# Mutating a minibinder against a HupH C-terminal domain protein

An arginine sits just beyond the end of a β-strand in the target, a HupH hydrogenase expression protein C-terminal domain-containing protein from Chromatiaceae. An 84-residue minibinder is modelled against this arginine, the strand and a neighbouring helix.

Target sequence: MTSLSDIPVLAPRGEPLPGESPVVSAVLNQVMELLAQFLASGTAAALDLRRVPRMDAATYQQLKDALSTGEVTATVAADVRVEISETQYPGVWWVTHRNERGDIVTELIEVTEVPAILKSHVADMRAGLQRLEQALALPSSREGTPAPA

Starting binder: MIIRLDVKDVTDEEAYAFLDFLEENMSIESEDGEHVTVQINIEDPDGEVRAINGLLEPSEEDGKPVIRTSEDAAAAYREFLASQ

A model of the two together, with the target as the first chain:
């Protein structure tokens, strides 16, 4: 990677950075390919960071630093708490699932426009519409509206 | 190197279980000796396709079938289903 006095200032894309863990390089190259794939075909993809071999604490931190943070964060509060952070690369998301005790149970890199967990399902939206229609149709007596004399 | 598997109507949990199966039961050979990506492309009932990727280290262990190609992955997936 490092060469003599006439080295270009910038390394070619896909080349490892100096001192970078081989694991971090492998993950970053895969992320690059996933982003390229999304741009070519629209296929969203996920990589489970807890399944990456030899991901020790130093390597994990190096990867987190390399991806850094972007402008968007989100949280889904349900039985499993999900924390979502866009990295410095638009469309590349760091997604952390925590149980009720706060332990990480899953951690993903997701490559897509919007992480899937943030999308409402059409069936849920239809149920919501029905609930809204019912609320708007409720008799005024339930809301305490006085009847005309 | 990317080894691709195309499947239909498979949940995320099932896809991750298959990646576990590969790590436990298969040898994975890489042309470069570098990490290998197994990409599971899932077609959902509505026709949308999404991917789950697993990063695996190359390995060769006696007595384990070798995965080098997408055809090998398809055969391994059939063995995985038979083992469930």
């Amino acid at each position: 990677m490092t060469s003599l006095s006439d080295i270009p200032v910038l390394a070619p894309r896909g080349e490892p950075l100096p001192g970078e863990s081989p694991v971090v390089s492998a993950v970053l190259n895969q992320v690059m390919e996933l982003l390229a794939q999304f741009l070519a075909s629209g296929t969203a993809a996920a990589l489970d960071l807890r399944r990456v071999p030899r991901m020790d604490a130093a390597t994990y931190q190096q990867l987190k630093d390399a991806l850094s943070t972007g402008e968007v964060t989100a949280t889904v509060a349900a039985d499993v708490r999900v924390e979502i952070s866009e990295t410095q690369y638009p469309g590349v998301w760091w997604v952390t699932h925590r149980n009720e005790r706060g332990d990480i149970v899953t951690e993903l890199i997701e490559v897509t426009e919007v992480p899937a967990i943030l999308k409402s399902h059409v069936a849920d939206m239809r149920a919501g519409l029905q609930r809204l229609e019912q609320a708007l149709a409720l008799p005024s007596s339930r809301e305490g509206t006085p009847a005309p004399a | 190197m990317i080894i691709r598997l195309d499947v239909k109507d498979v949940t995320d949990e099932e896809a991750y279980a298959f990646l576990d199966f590969l790590e436990e039961n298969m040898s994975i050979e890489s042309e470069d000796g570098e990490h290998v990506t197994v990409q599971i492309n899932i077609e959902d009932p509505d026709g949308e396709v999404r991917a789950i990727n697993g990063l695996l280290e190359p390995s060769e262990e006696d007595g384990k079938p070798v995965i080098r190609t997408s055809e090998d992955a398809a055969a391994a997936y059939r063995e995985f289903l038979a083992s469930q």

All structures and binding effects here are computed, not measured.

The binder's third strand pairs with target A44 and A46, and its first helix lies against the arginine, target R51. Below, residues belong to the binder unless assigned to the target. Each round is compared with the working design, the best one so far.

## Round 1: L19E and D20Q

L19E and D20Q, both in the first helix, give a large predicted loss of affinity. The variant has no reliable modelled pose. D20 forms a salt bridge with target R51 that neutral glutamine cannot reproduce, while L19 has no steady target contact and may support the fold. Either mutation could be responsible.

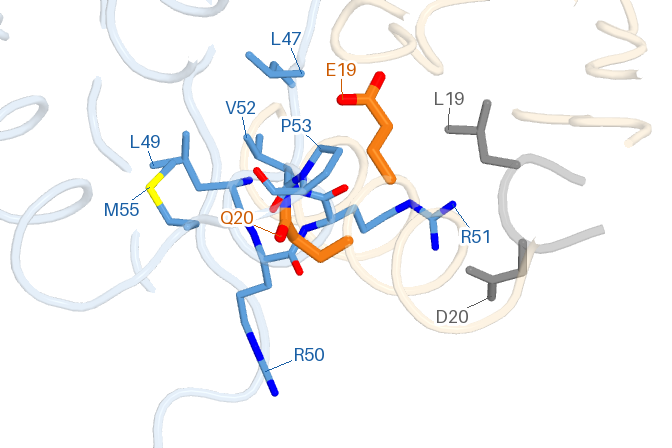
D20Q and L19E are overlaid on the earlier pose near target R51, with old side chains in gray, new ones in orange and target residues in blue. Throughout, dashed lines are the polar contacts of just the one model drawn; only those that persist from model to model count as bonds in the text.

## Round 2: Y16H and A51E

With Y16H and A51E, predicted affinity decreases sharply. No dependable pose emerges. Histidine offers less surface than Y16, which rests against target D48 and R51. Glutamate puts a charge on the pairing strand beside nonpolar target A45, where shedding water may be costly.

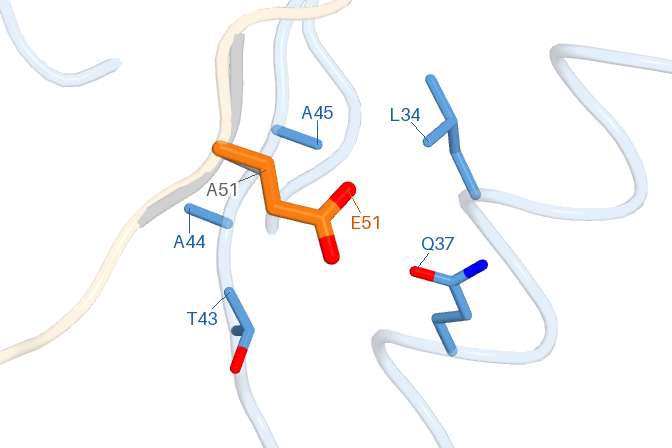
A51E is shown with target L34, Q37 and T43 to A45.

## Round 3: Y16M, Q39R, L55K and L56S

Y16M, Q39R, L55K and L56S together are expected to reduce affinity greatly. The binder's placement becomes uncertain. The set removes the ring at 16, the glutamine that hydrogen-bonds to target Q37, and two leucines, one against target A26 and one grazing target P53. Their separate effects are unresolved.

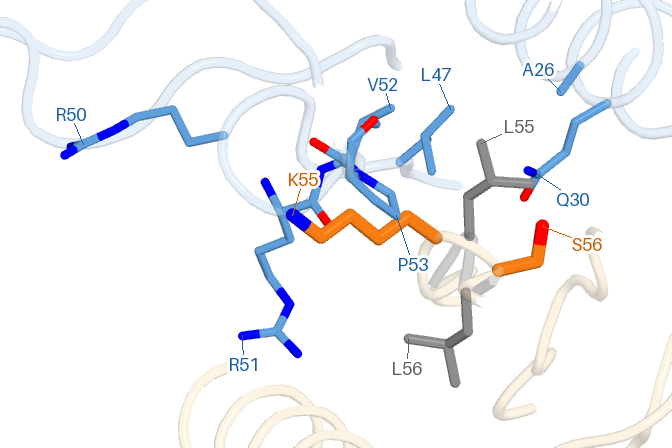
L55K and L56S are overlaid on the earlier pose near target A26, V52 and P53.

## Round 4: N53A

N53A, in the third strand, is predicted to be beneficial. Alanine gives up a hydrogen bond to target Q30 but still contacts target Q30 and L34 and keeps the backbone bond to target A46. A methyl group may suit this spot beside a leucine better than a polar amide. N53A enters the working design.

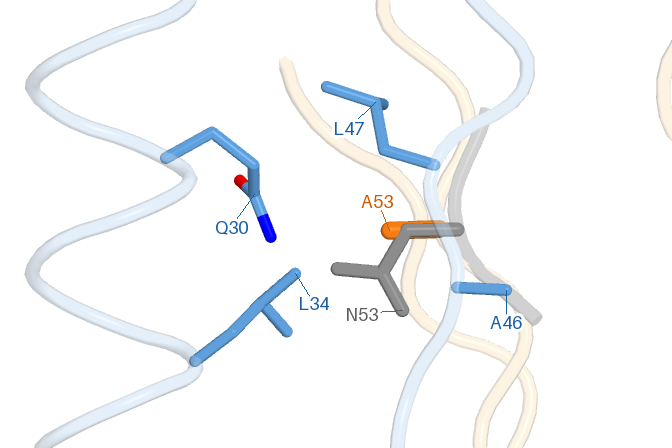
N53A is shown with target Q30, L34, A46 and L47.

## Round 5: Y16W

Predicted affinity decreases with Y16W. Tryptophan keeps tyrosine's contacts with target D48 and R51 and adds target A46, L47 and L108. Elsewhere, L55 reaches target V52 and A53 loses target L34. The broader contact does not explain the result, and tyrosine stays.

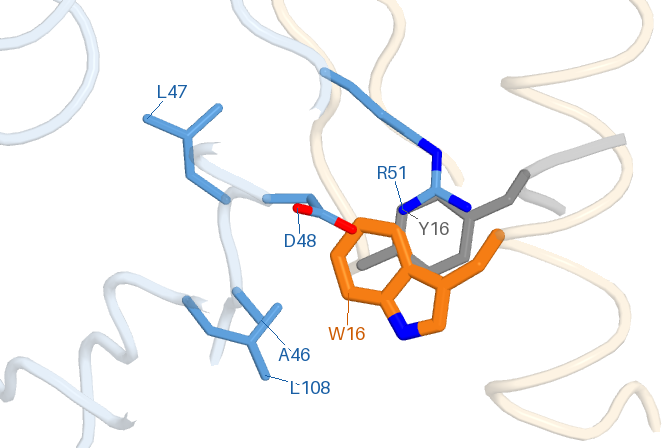
Y16W is shown with target A46 to D48, R51 and L108.

## Round 6: A51S

A51S is predicted to be neutral. Serine preserves the strand pairing and the contact with target A45, and adds a hydrogen bond to target Q37. That bond may only repay the cost of taking a hydroxyl out of water. The working design is unchanged.

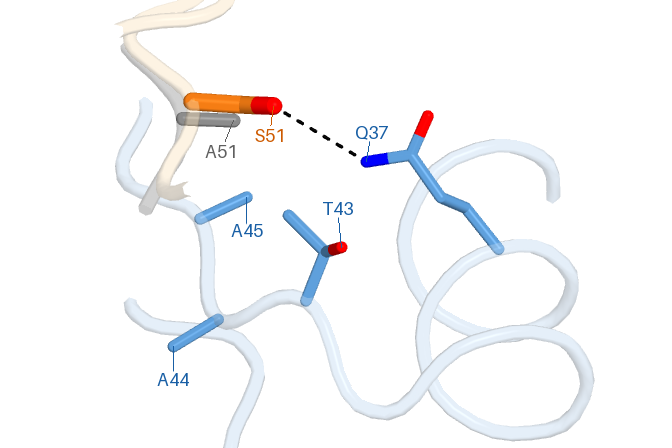
A51S is shown with target Q37 and T43 to A45.

## Round 7: H35F and A51I

H35F and A51I produce a large predicted gain. In its loop, F35 extends histidine's contact with target A26 to target V23 and P53. I51 keeps the strand pairing and reaches beyond target A45 to target L34 and T43. L55 also gains target V27 and V52, while A53 loses target Q30.

Both new side chains cover largely nonpolar surface, a plausible source of the gain, though neither can be credited alone. Both are carried forward.

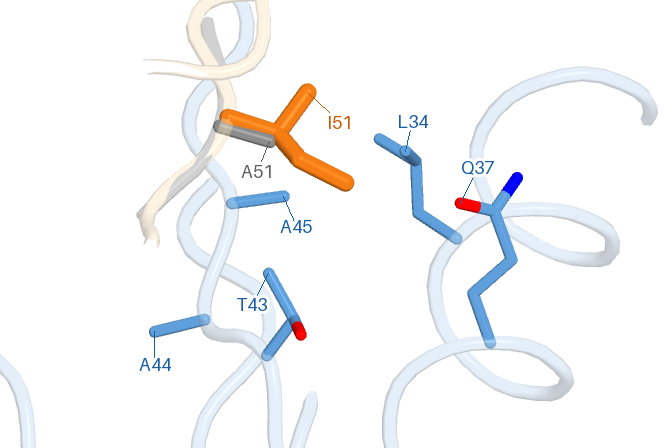
A51I is shown with target L34, Q37 and T43 to A45.

## Round 8: I2L

I2L leaves predicted affinity essentially unchanged. I2, in the first strand, lies against target E33, whereas leucine makes no steady contact. This contact therefore seems to matter little, and I2 is retained.

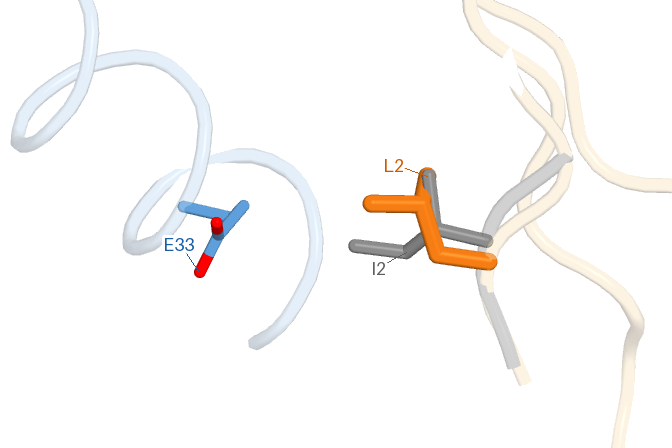
I2L is shown with target E33.

## Round 9: I51F

I51F is expected to hurt affinity badly. Phenylalanine maintains the backbone bonds and the contacts with target T43 and A45, but exchanges target L34 for polar Q37. The ring probably fits poorly where isoleucine reaches the leucine, and new contacts from Y16 and A53 do not compensate. Isoleucine stays.

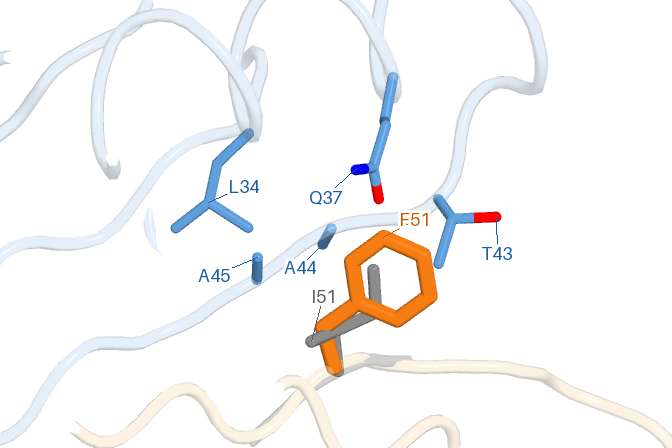
I51F is shown with target L34, Q37 and T43 to A45.

## Round 10: I3L, Y16W, E23R and D62P

Predicted affinity increases with I3L, Y16W, E23R and D62P. W16 adds target A46 and L47 to the D48 and R51 contacts, D20 now rests against target R51, and L55 loses target V52. R23 only brushes target R51, and L3 and P62 make no steady target contact.

Y16W alone was predicted to be deleterious in round 5, so either its value depends on the surrounding sequence or the other mutations supply the gain. All four join the working design.

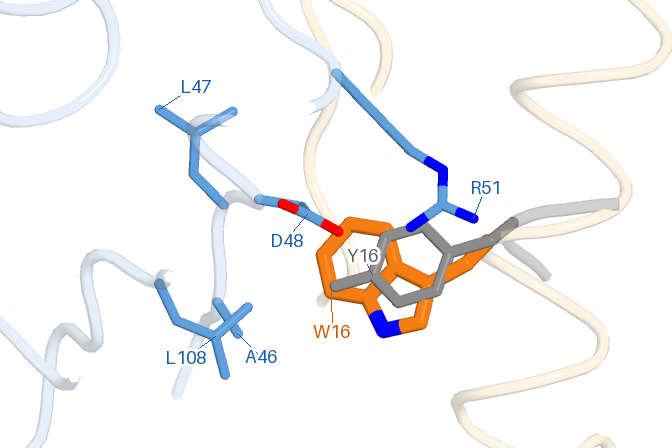
Y16W is shown with target A46 to D48, R51 and L108.

## Round 11: R4T and D20A

R4T and D20A give a predicted loss. Two salt bridges disappear: R4, in the first strand, with target E33, and D20 with target R51. A20 still touches that arginine and R23 gains a hydrogen bond to its backbone, but these apparently cannot replace the charge pairs. Neither mutation is kept.

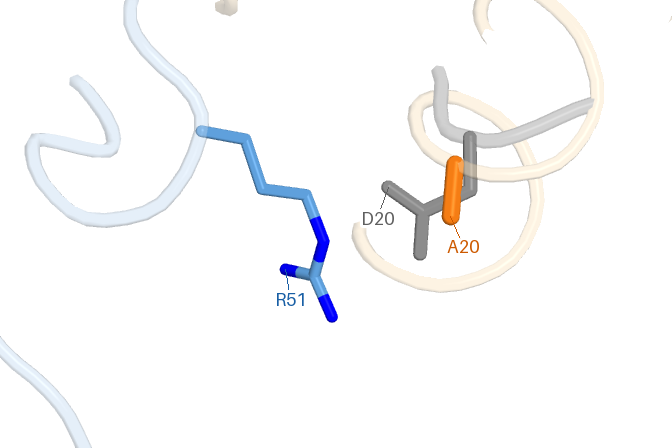
D20A is shown with target R51.

## Round 12: W16F and I51L

The pairing of W16F with I51L is expected to reduce affinity. The smaller ring keeps target D48 and gains L108, but loses target A46, L47 and R51. Leucine holds target L34 and A45 but loses T43. Reduced coverage at either position could account for the decline, and both mutations are dropped.

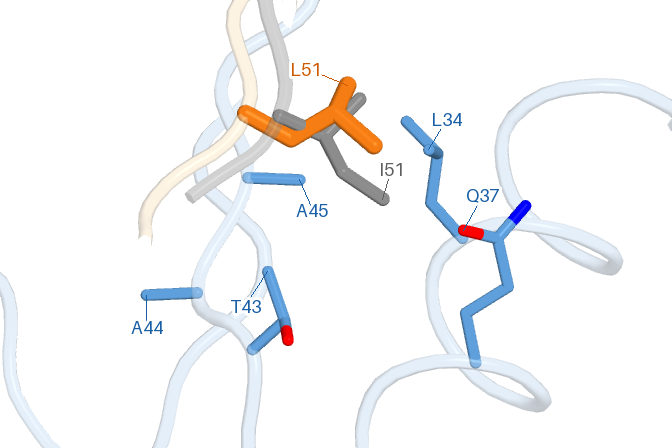
I51L is shown with target L34, Q37 and T43 to A45.

## Round 13: F35H, V38A, V49A and I51F

A large predicted loss follows F35H, V38A, V49A and I51F. F35 covers target P22, V23, A26, P53 and R54, of which histidine keeps only A26. A38 loses a marginal contact with target Q30, A49 loosens the packing on target T43, and F51 again misses target L34. Since I51F was costly alone, the other three cannot be judged here. None is adopted.

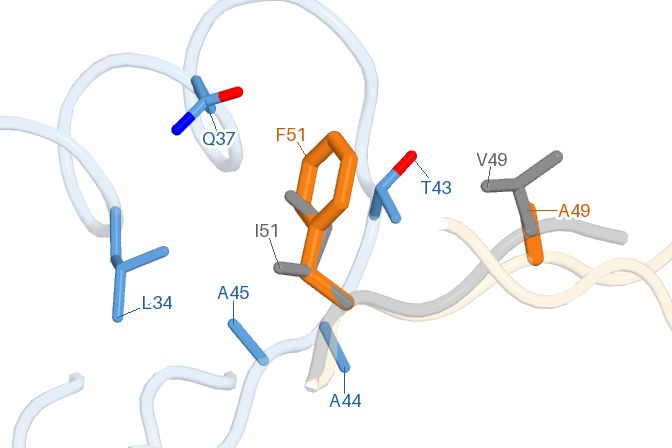
I51F and V49A are shown with target L34, Q37 and T43 to A45.

## Round 14: D20Y

D20Y is predicted to be strongly deleterious. Tyrosine touches target R51 but forms no salt bridge. W16 also loses target R51, A53 loses target L34, and G54 loses its backbone hydrogen bond to target Q30. The missing charge and the added bulk may both contribute, and aspartate stays.

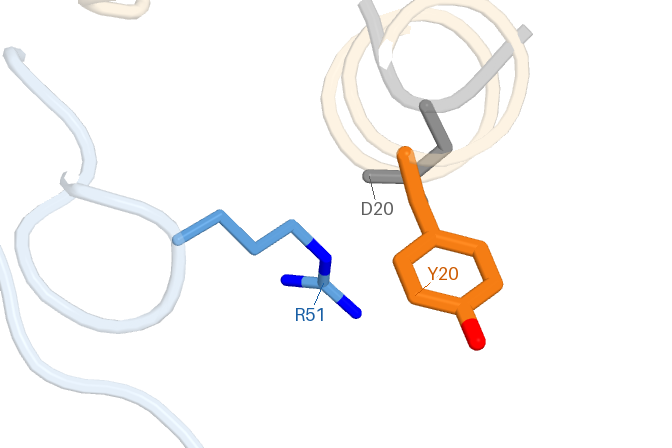
D20Y is shown with target R51.

## Round 15: I51K and I52V

With I51K and I52V, predicted affinity decreases. Lysine preserves the strand pairing and contacts target T43 and A45, but not L34. V52 grazes target A46 just as I52 does, making the lost leucine contact the likelier cause. Both isoleucines are retained.

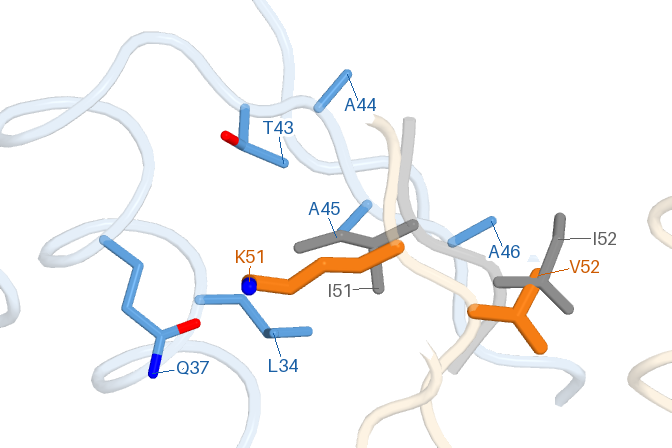
I51K and I52V are shown with target L34, Q37 and T43 to A46.

## Round 16: W16L, R23Q, F35L and I51P

W16L, R23Q, F35L and I51P are expected to hurt affinity severely. No convincing pose is found. Two broad rings give way to leucines and R23 loses its charge. Proline also lacks the backbone NH used in strand pairing, which may disrupt the bonds to target A44 and A46. The set is discarded.

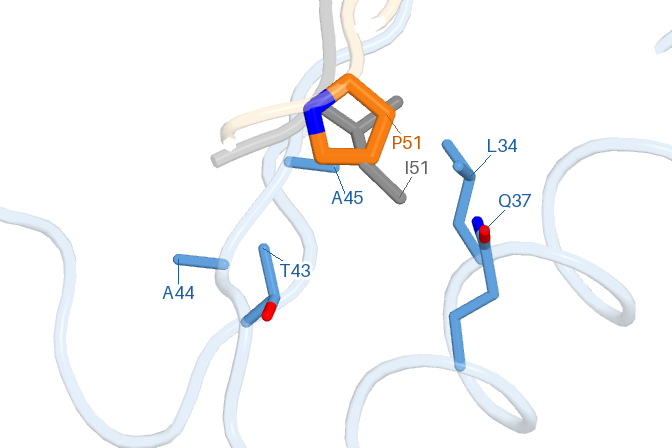
I51P is shown with target L34, Q37 and T43 to A45.

## Round 17: R50K and E57K

R50K and E57K bring a predicted loss. K50, like R50, only skims target T43 and A44. In the loop after that strand, K57 still lies against target P53 and R54 but replaces a salt bridge to R54 with like charges. F35 also loses target R54. The charge reversal is the more plausible cause, and neither mutation is kept.

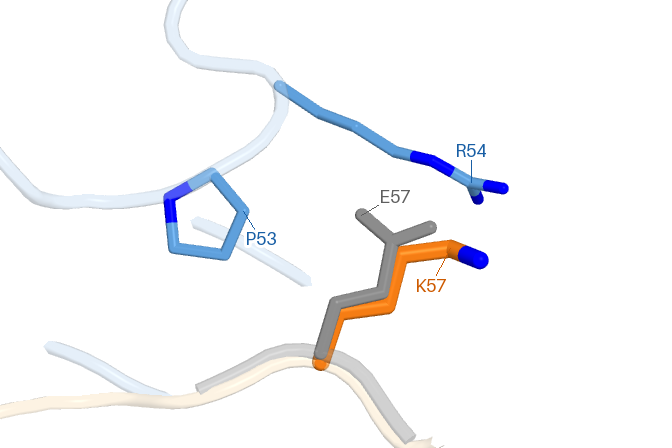
E57K is shown with target P53 and R54.

## What the predictions favor

The best design comes from round 10 and carries I3L, Y16W, E23R, H35F, A51I, N53A and D62P. Its modelled interface is confident, and its predicted affinity is far above that of the starting binder.

Final binder: MILRLDVKDVTDEEAWAFLDFLRENMSIESEDGEFVTVQINIEDPDGEVRIIAGLLEPSEEPGKPVIRTSEDAAAAYREFLASQ

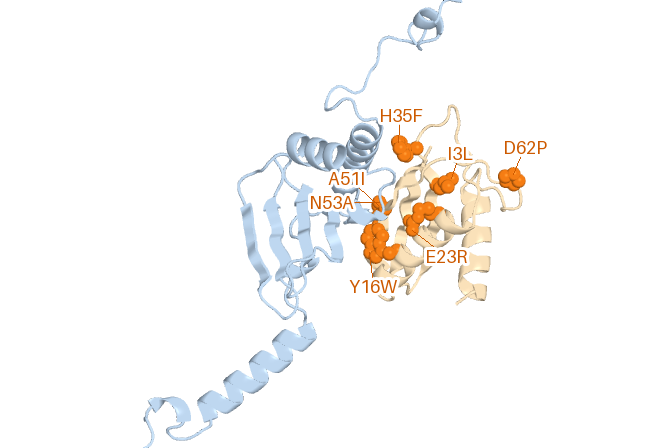
The final complex shows the target in pale blue, the binder in pale orange and side chains that differ from the start as orange spheres.

The predictions favor a strand paired with target A44 and A46, with isoleucine at binder position 51 and alanine at 53, both against target L34. Phenylalanine at 35 and leucine at 55 cover the nonpolar patch around target A26. Position 16 appears to suit a large aromatic against target D48 and R51, although tryptophan's advantage over tyrosine is not established.

Complementary charges surround this packing: D20 with target R51, E57 with target R54 and R4 with target E33. Only position 20 is tested alone.

The predictions argue against phenylalanine at 51 and tyrosine at 20. Less directly, they disfavor proline or charge at 51, smaller side chains at 16 and 35, and a positive charge facing target R54.